# Shaping a nanobody against an ANTAR domain-containing protein

The target, an ANTAR domain-containing protein: MERASHDSGDAADRLRELQKEVEQLKEAVTSHAVVDQAIGMVVALGRITPEQGWTVLKEVSQHTNTKLRHVAELVLAWGGGTGEMPEEIRAELEKALGRCGPTQIPGTPQE

The starting nanobody, numbered sequentially along its chain: DVQLQASGGGSVQAGGSLRLSCVASQNIDRFPSLGWYRQVPGSQRERVALIFGILIKYAGSVEGRFTISRDNAKNSIYLQMNNLKPEDSAVYYCRASRSDSYWGQGTQVTVSS

Modelled complex:
């Protein structure tokens, strides 16, 4: 391994670079999955469309200066009964759902 | 604008029950958030029970004893309070919220030991 130390060093550098990229890609995939799951929860909570659910999560994230993935995690934990919702996040979620319009009425078809 | 009218408060002995009612002037289906709050003088108003879409959440101090419900046909929100304790004594307010919050005028609950 040695003498090939320059080659091994180049290969080791490339390996570390690829490993870093793999970890970054894994993180991205996980973040997308969590956000998609949270969209589904918000759709159920507000009786809104998936596009509106994305908008709600994005607005909550922006208005609370909280990373989108973290907002998604809070929504999933709260809806699933495994975590508490910070009052600031809950209040902003409430406001954002109110801004989505007529489809948010639970159990009632929207016009 | 929605107007909320709360009623059903009163005095009861510890261990007793009360049912609070809140009648809205508009269809309560329009509100993603419906709830009951209470306030003791000198303290901040605290949330007791919440309907948020399909979710129902309770303060830990009342879970198992209080039940929030709604009747859309009557535009009404209810709070059934069982096994009441002196520490449940407060003014109870109903709330309906969409973009803005709307509050009832409050109804006094007094639980004597």
């Amino acid at each position: 391994m040695e003498r090939a130390s320059h080659d091994s060093g180049d290969a080791a550098d490339r390996l570390r670079e690829l490993q870093k990229e793999v970890e970054q890609l894994k993180e991205a995939v996980t973040s997308h999955a969590v956000v998609d799951q949270a969209i589904g929860m918000v759709v159920a909570l507000g009786r809104i469309t998936p596009e509106q659910g994305w908008t709600v999560l994005k607005e909550v994230s922006q208005h609370t200066n909280t990373k989108l993935r973290h907002v998604a995690e809070l929504v999933l934990a709260w809806g699933g009964g495994t975590g508490e919702m910070p009052e600031e996040i809950r209040a902003e979620l409430e406001k954002a759902l109110g801004r989505c319009g007529p489809t948010q009425i639970p159990g009632t078809p929207q016009e | 604008d929605v107007q909320l009218q709360a009623s059903g408060g009163g005095s009861v002995q510890a261990g007793g029950s009360l049912r609070l009612s809140c009648v809205a002037s508009q269809n309560i289906d329009r509100f993603p958030s419906l709830g009951w709050y209470r306030q003791v003088p000198g303290s901040q108003r605290e949330r007791v029970a919440l309907i948020f879409g399909i979710l129902i959440k309770y303060a830990g101090s009342v879970e198992g004893r209080f039940t929030i419900s709604r009747d859309n046909a009557k535009n009404s929100i209810y709070l059934q309070m069982n096994n009441l304790k002196p520490e449940d004594s407060a003014v109870y307010y109903c709330r309906a919220s969409r973009s803005d919050s709307y509050w009832g005028q409050g109804t006094q609950v007094t639980v004597s030991s």

All structures here are computed rather than measured, so every effect on binding is a prediction.

## S97A and S99A

Q: Would a candidate with S97A and S99A bind more weakly than the starting nanobody, or more strongly?

A: More strongly, by prediction, and both CDR3 replacements are kept. Binder Ala97 gives up serine's hydrogen bond to target Glu94 but still rests against it, while position 99 continues to graze target Lys95 and Gly98. That hydrogen bond seems dispensable, though neither alanine can be credited alone.

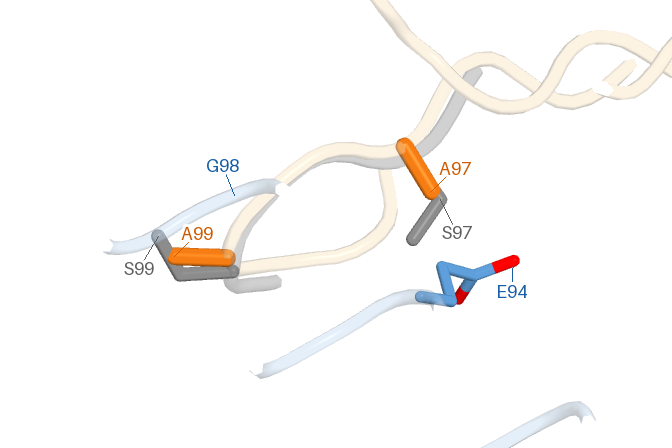
S97A and S99A beside target Glu94 and Gly98, with old side chains gray, new ones orange and target residues blue. Throughout, dashed lines are the polar contacts of just the one model drawn; a bond that most other predictions lack is treated as absent in the text.

## L55V and S101T

Q: Do L55V and S101T do anything to binding?

A: Yes, they greatly weaken predicted binding. In CDR2, Leu55 touches target Leu45, Trp78 and Gly79, and the shorter valine misses Gly79. In CDR3, Thr101 loses serine's faint contact with target Glu94, and Ala97 leaves that glutamate too. Either loop could account for the loss.

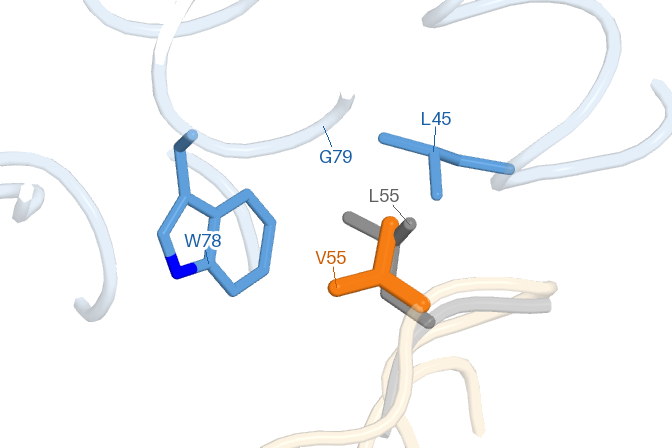
L55V beside target Leu45, Trp78 and Gly79.

## F52L and G53K

Q: Is F52L with G53K a neutral change?

A: No, it is predicted to be very detrimental. CDR2's Phe52 lies against target Leu45, Trp78, Leu93, Glu94 and Leu97, a mostly hydrophobic patch, and Gly53 skims its edge. The candidate cannot be placed reliably, so we can only suspect the missing ring or the new charge beside nonpolar surface.

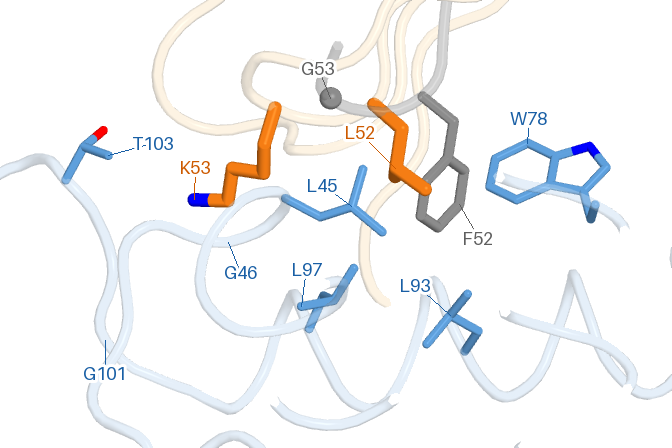
F52L and G53K among target Leu45, Trp78, Leu93 and Leu97.

## S33H and F52K

Q: Would S33H and F52K compromise the nanobody's hold?

A: Yes, the modelled hold is far weaker, with no dependable binding arrangement. CDR1's Ser33 donates a hydrogen bond to target Glu94, where histidine may be too bulky. Lys52 would bring a charge to the hydrophobic patch, probably at the cost of shedding water.

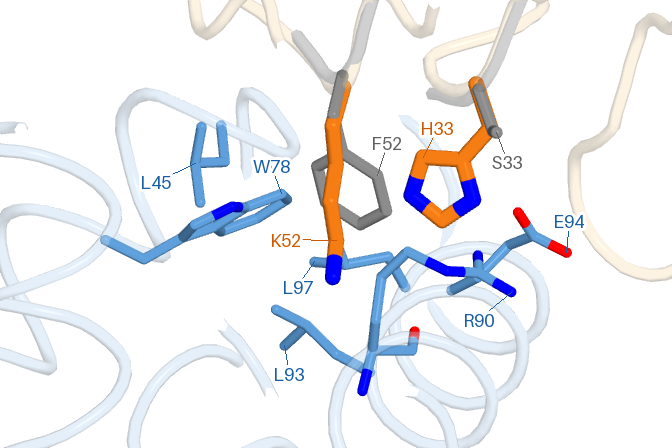
S33H and F52K, laid onto the earlier pose, near target Trp78, Arg90 and Glu94.

## F52G and A97Y

Q: Would F52G with A97Y bind more weakly than the best design so far, or more strongly?

A: Far more weakly, the prediction says, and its placement is uncertain. Glycine removes the binder side chain covering the hydrophobic patch, while tyrosine may crowd target Glu94 where alanine fits.

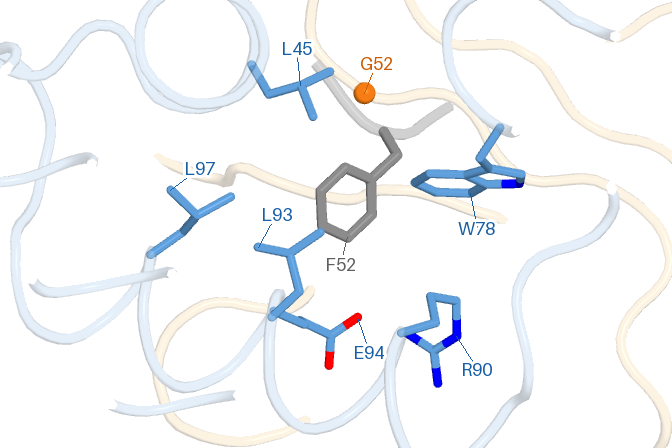
F52G, laid onto the earlier pose, facing target Leu45, Trp78, Leu93 and Leu97.

## S33D and F52L

Q: Do S33D and F52L affect binding at all?

A: Yes, computed binding falls sharply, and no trustworthy complex emerges. Binder Asp33 would put a negative charge beside target Glu94 in place of a hydrogen bond donor. Leu52 stays hydrophobic but lacks the ring's broad face, so both may contribute.

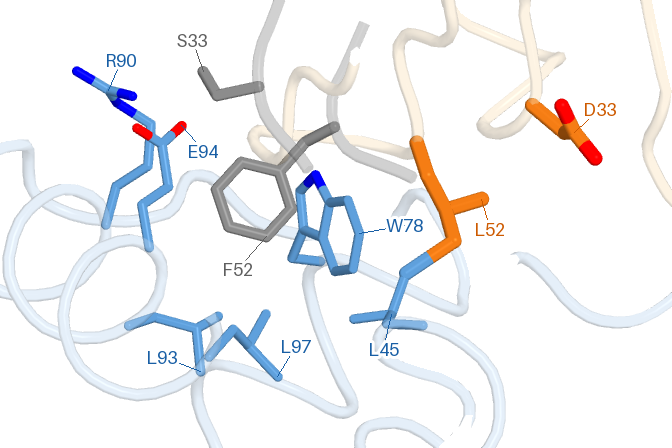
S33D and F52L near target Leu45, Trp78 and Glu94.

## P32A and S33R

Q: Are P32A and S33R neutral as far as binding goes?

A: No, they are expected to do great harm. In CDR1, Pro32 leans on target Leu97 next to Ser33's hydrogen bond. Arginine might seem a natural partner for target Glu94, but it may be too long here, and alanine offers less surface. Without a reliable structure, these remain guesses.

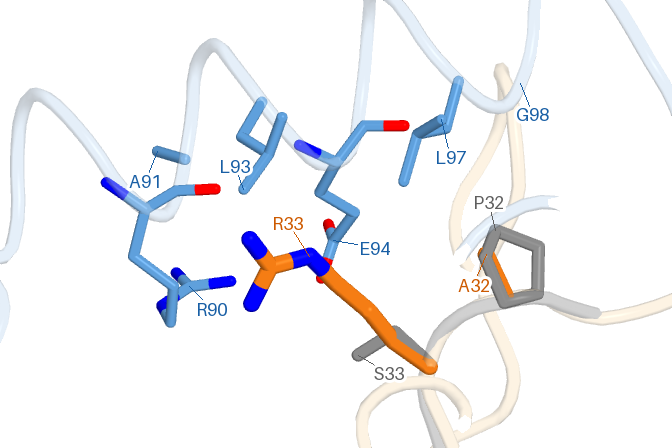
P32A and S33R, laid onto the earlier pose, near target Arg90, Glu94 and Leu97.

## P32V

Q: Is P32V likely to loosen the nanobody's hold?

A: Unlikely; the predicted hold tightens, and Val32 is carried forward. It keeps proline's contact with target Leu97 and also reaches Glu94. This lone replacement earns the credit, probably because its branched side chain fits the target helix more fully.

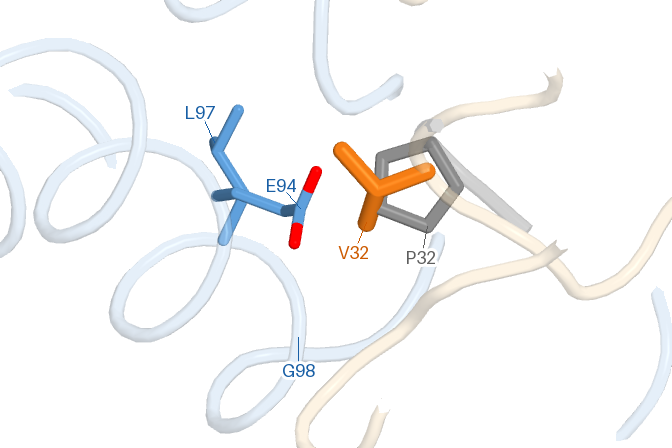
P32V beside target Glu94, Leu97 and Gly98.

## D29E and F52Y

Q: Would D29E with F52Y make binding weaker or stronger?

A: Much weaker in the prediction, with no convincing placement. CDR1's Asp29 hydrogen-bonds through its backbone to target Arg47, and glutamate lengthens its side chain. Binder Tyr52 keeps the ring but adds a hydroxyl that the hydrophobic patch may bury poorly. Even a conservative pair can be costly.

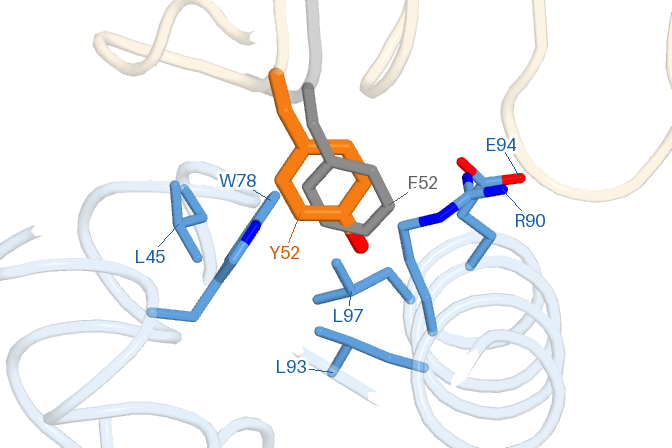
F52Y among target Leu45, Trp78, Leu93, Glu94 and Leu97.

## G53L and A99G

Q: Do G53L and A99G make any difference?

A: Yes, they weaken modelled binding. Binder Leu53 reaches target Leu45, Trp78 and Leu97, while Gly99 only grazes target Gly98. The nanobody shifts: its Ile54 meets target Leu45, but its Phe52 leaves Leu45 and Leu97 and its Leu50 leaves Trp78, both now touching target Arg90. The added leucine may compete for a patch already well filled.

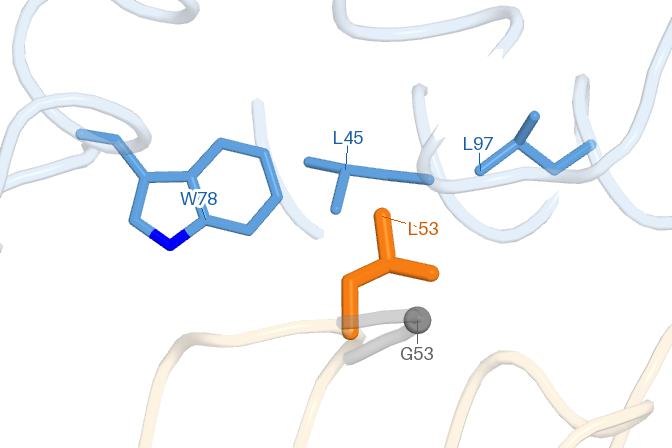
G53L beside target Leu45, Trp78 and Leu97.

## V32P and K57R

Q: Is V32P with K57R a neutral change?

A: No, the predicted penalty is large. Restoring proline gives up valine's contact with target Glu94, undoing an earlier gain. CDR2's Arg57, like lysine, lies against target Trp78 and hydrogen-bonds to its backbone, so the contacts do not explain any further cost from arginine.

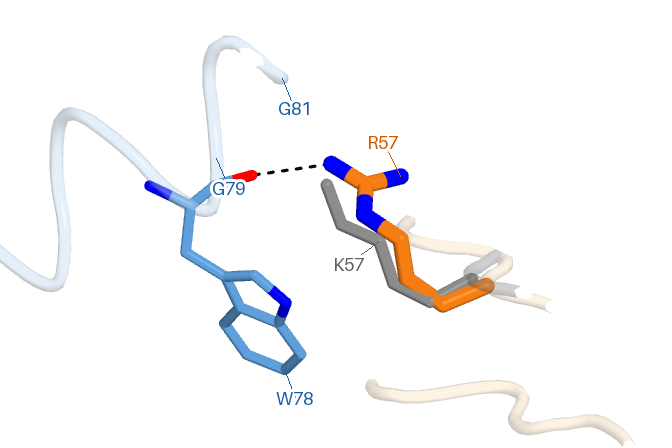
K57R beside target Trp78, Gly79 and Gly81.

## L50I and R95S

Q: Would L50I and R95S compromise the hold?

A: Yes, severely, as computed. CDR3's Arg95 forms a salt bridge with target Glu94 despite sitting near the positive target Arg90, whereas serine makes no lasting contact. In CDR2, Ile50 trades target Trp78 for Arg90, which binder Phe52 now touches too. Any relief from repulsion seems outweighed by the lost contacts.

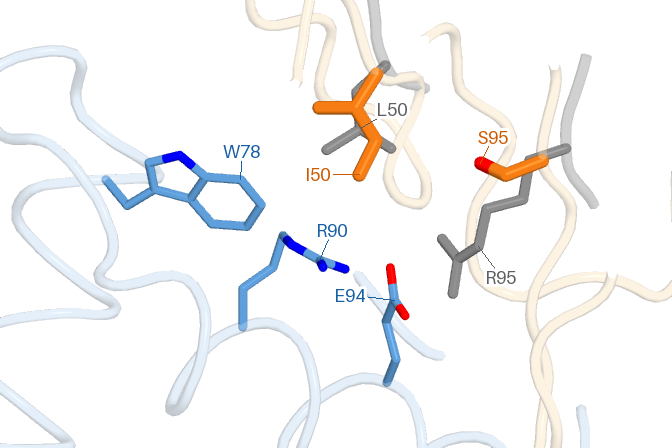
L50I and R95S near target Trp78, Arg90 and Glu94.

## F31L and S101P

Q: Would F31L with S101P bind more weakly than the best design so far, or more strongly?

A: More strongly, by prediction, and both are kept. CDR1's Phe31 has no consistent target contact, while leucine brushes target Arg47. CDR3's Pro101 loses serine's light touch on target Glu94. These contacts hardly explain the gain, which might come from loop shape or stiffness.

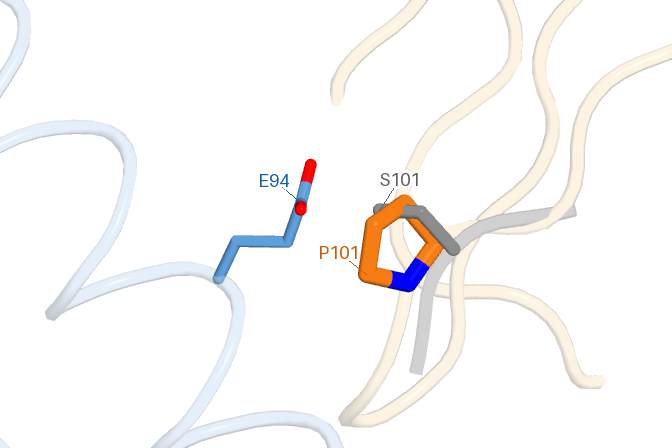
S101P with target Glu94.

## D29N and F52S

Q: Do D29N and F52S do anything to binding?

A: Yes, predicted binding drops steeply, and the complex is uncertain. In the best design so far, Asp29 also forms a salt bridge with target Arg47, which neutral asparagine cannot do. Small, polar Ser52 would probably leave the target's hydrophobic patch uncovered.

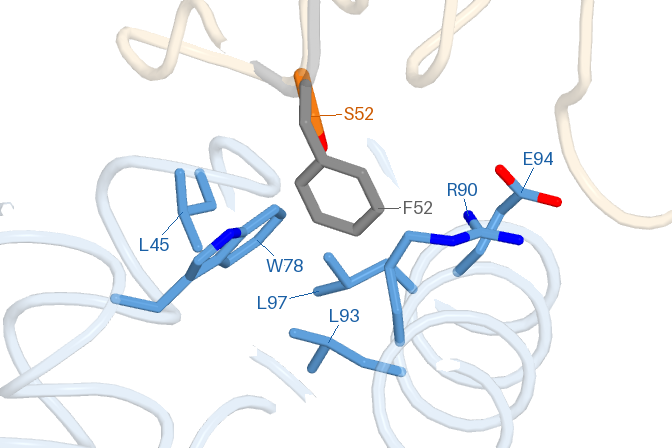
F52S, laid onto the earlier pose, facing target Leu45, Trp78, Leu93 and Leu97.

## F52L and R98I

Q: Are F52L and R98I neutral together?

A: No, they are computed to be highly detrimental. CDR3's Arg98 rests on target Gly98, but this candidate's placement is too doubtful to show what isoleucine does. Binder Leu52 fares badly with each partner tried, which points toward the missing ring without isolating it.

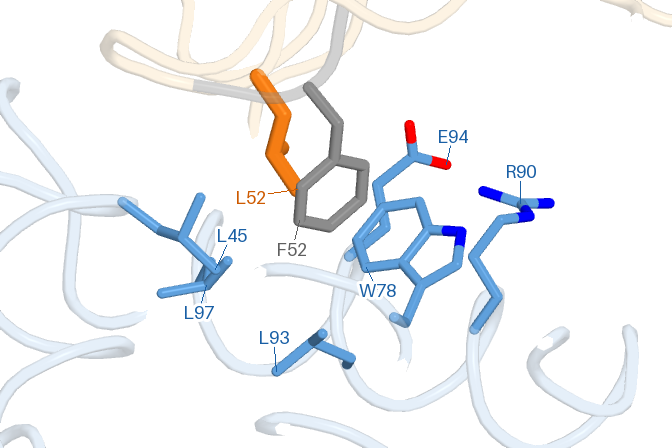
F52L among target Leu45, Trp78, Leu93, Glu94 and Leu97.

## L31V and A97K

Q: Would L31V and A97K loosen the hold?

A: Yes, the expected hold is far weaker. Binder Val31 brushes target Ile105 instead of Arg47, and binder Lys97 touches target Glu94 without forming a salt bridge. The nanobody shifts, bringing its own Arg47 against target Arg90 and lifting its Arg98 and Ala99 off target Gly98. Lysine may simply need too much room.

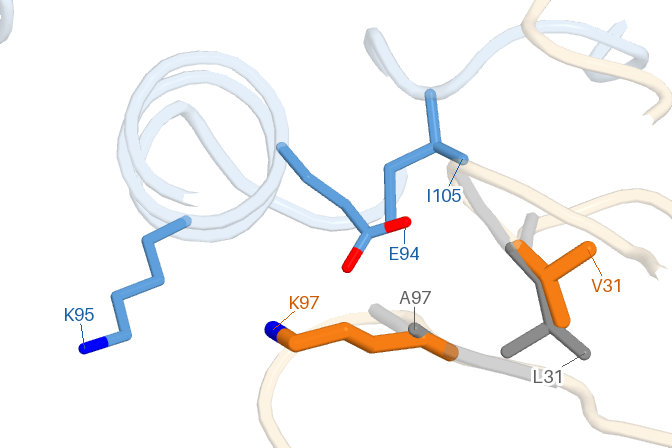
L31V and A97K near target Glu94, Lys95 and Ile105.

## The resulting design

The best design overall carries F31L, P32V, S97A, S99A and S101P, and is predicted to bind far better than the starting nanobody.

Its sequence: DVQLQASGGGSVQAGGSLRLSCVASQNIDRLVSLGWYRQVPGSQRERVALIFGILIKYAGSVEGRFTISRDNAKNSIYLQMNNLKPEDSAVYYCRAARADPYWGQGTQVTVSS

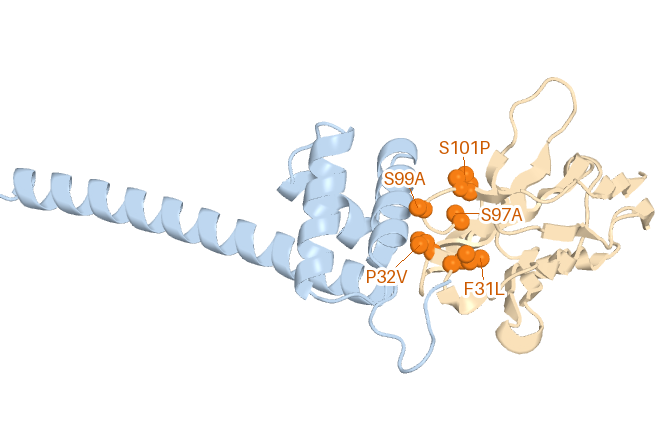
The final complex, with the target pale blue, the binder pale orange and side chains that differ from the start as orange spheres.

## What this target wants from a binder

The predictions favor binder Phe52 on the patch formed by target Leu45, Trp78, Leu93 and Leu97. Every candidate replacing it fares far worse, although each carries a second replacement. Binder Leu50, Leu55 and Lys57 complete the packing around target Trp78, and Gly53 appears to leave them room.

Around target Glu94, they favor a hydrogen bond from binder Ser33, a salt bridge from Arg95, and compact nonpolar side chains at Val32 and Ala97. Further salt bridges join binder Asp29 to target Arg47, and the binder's framework Arg47 to target Glu87.

Judging from paired replacements, the predictions discourage bulk or charge at binder positions 33, 53 and 97, shortening Leu55, and giving up Phe52 or Arg95.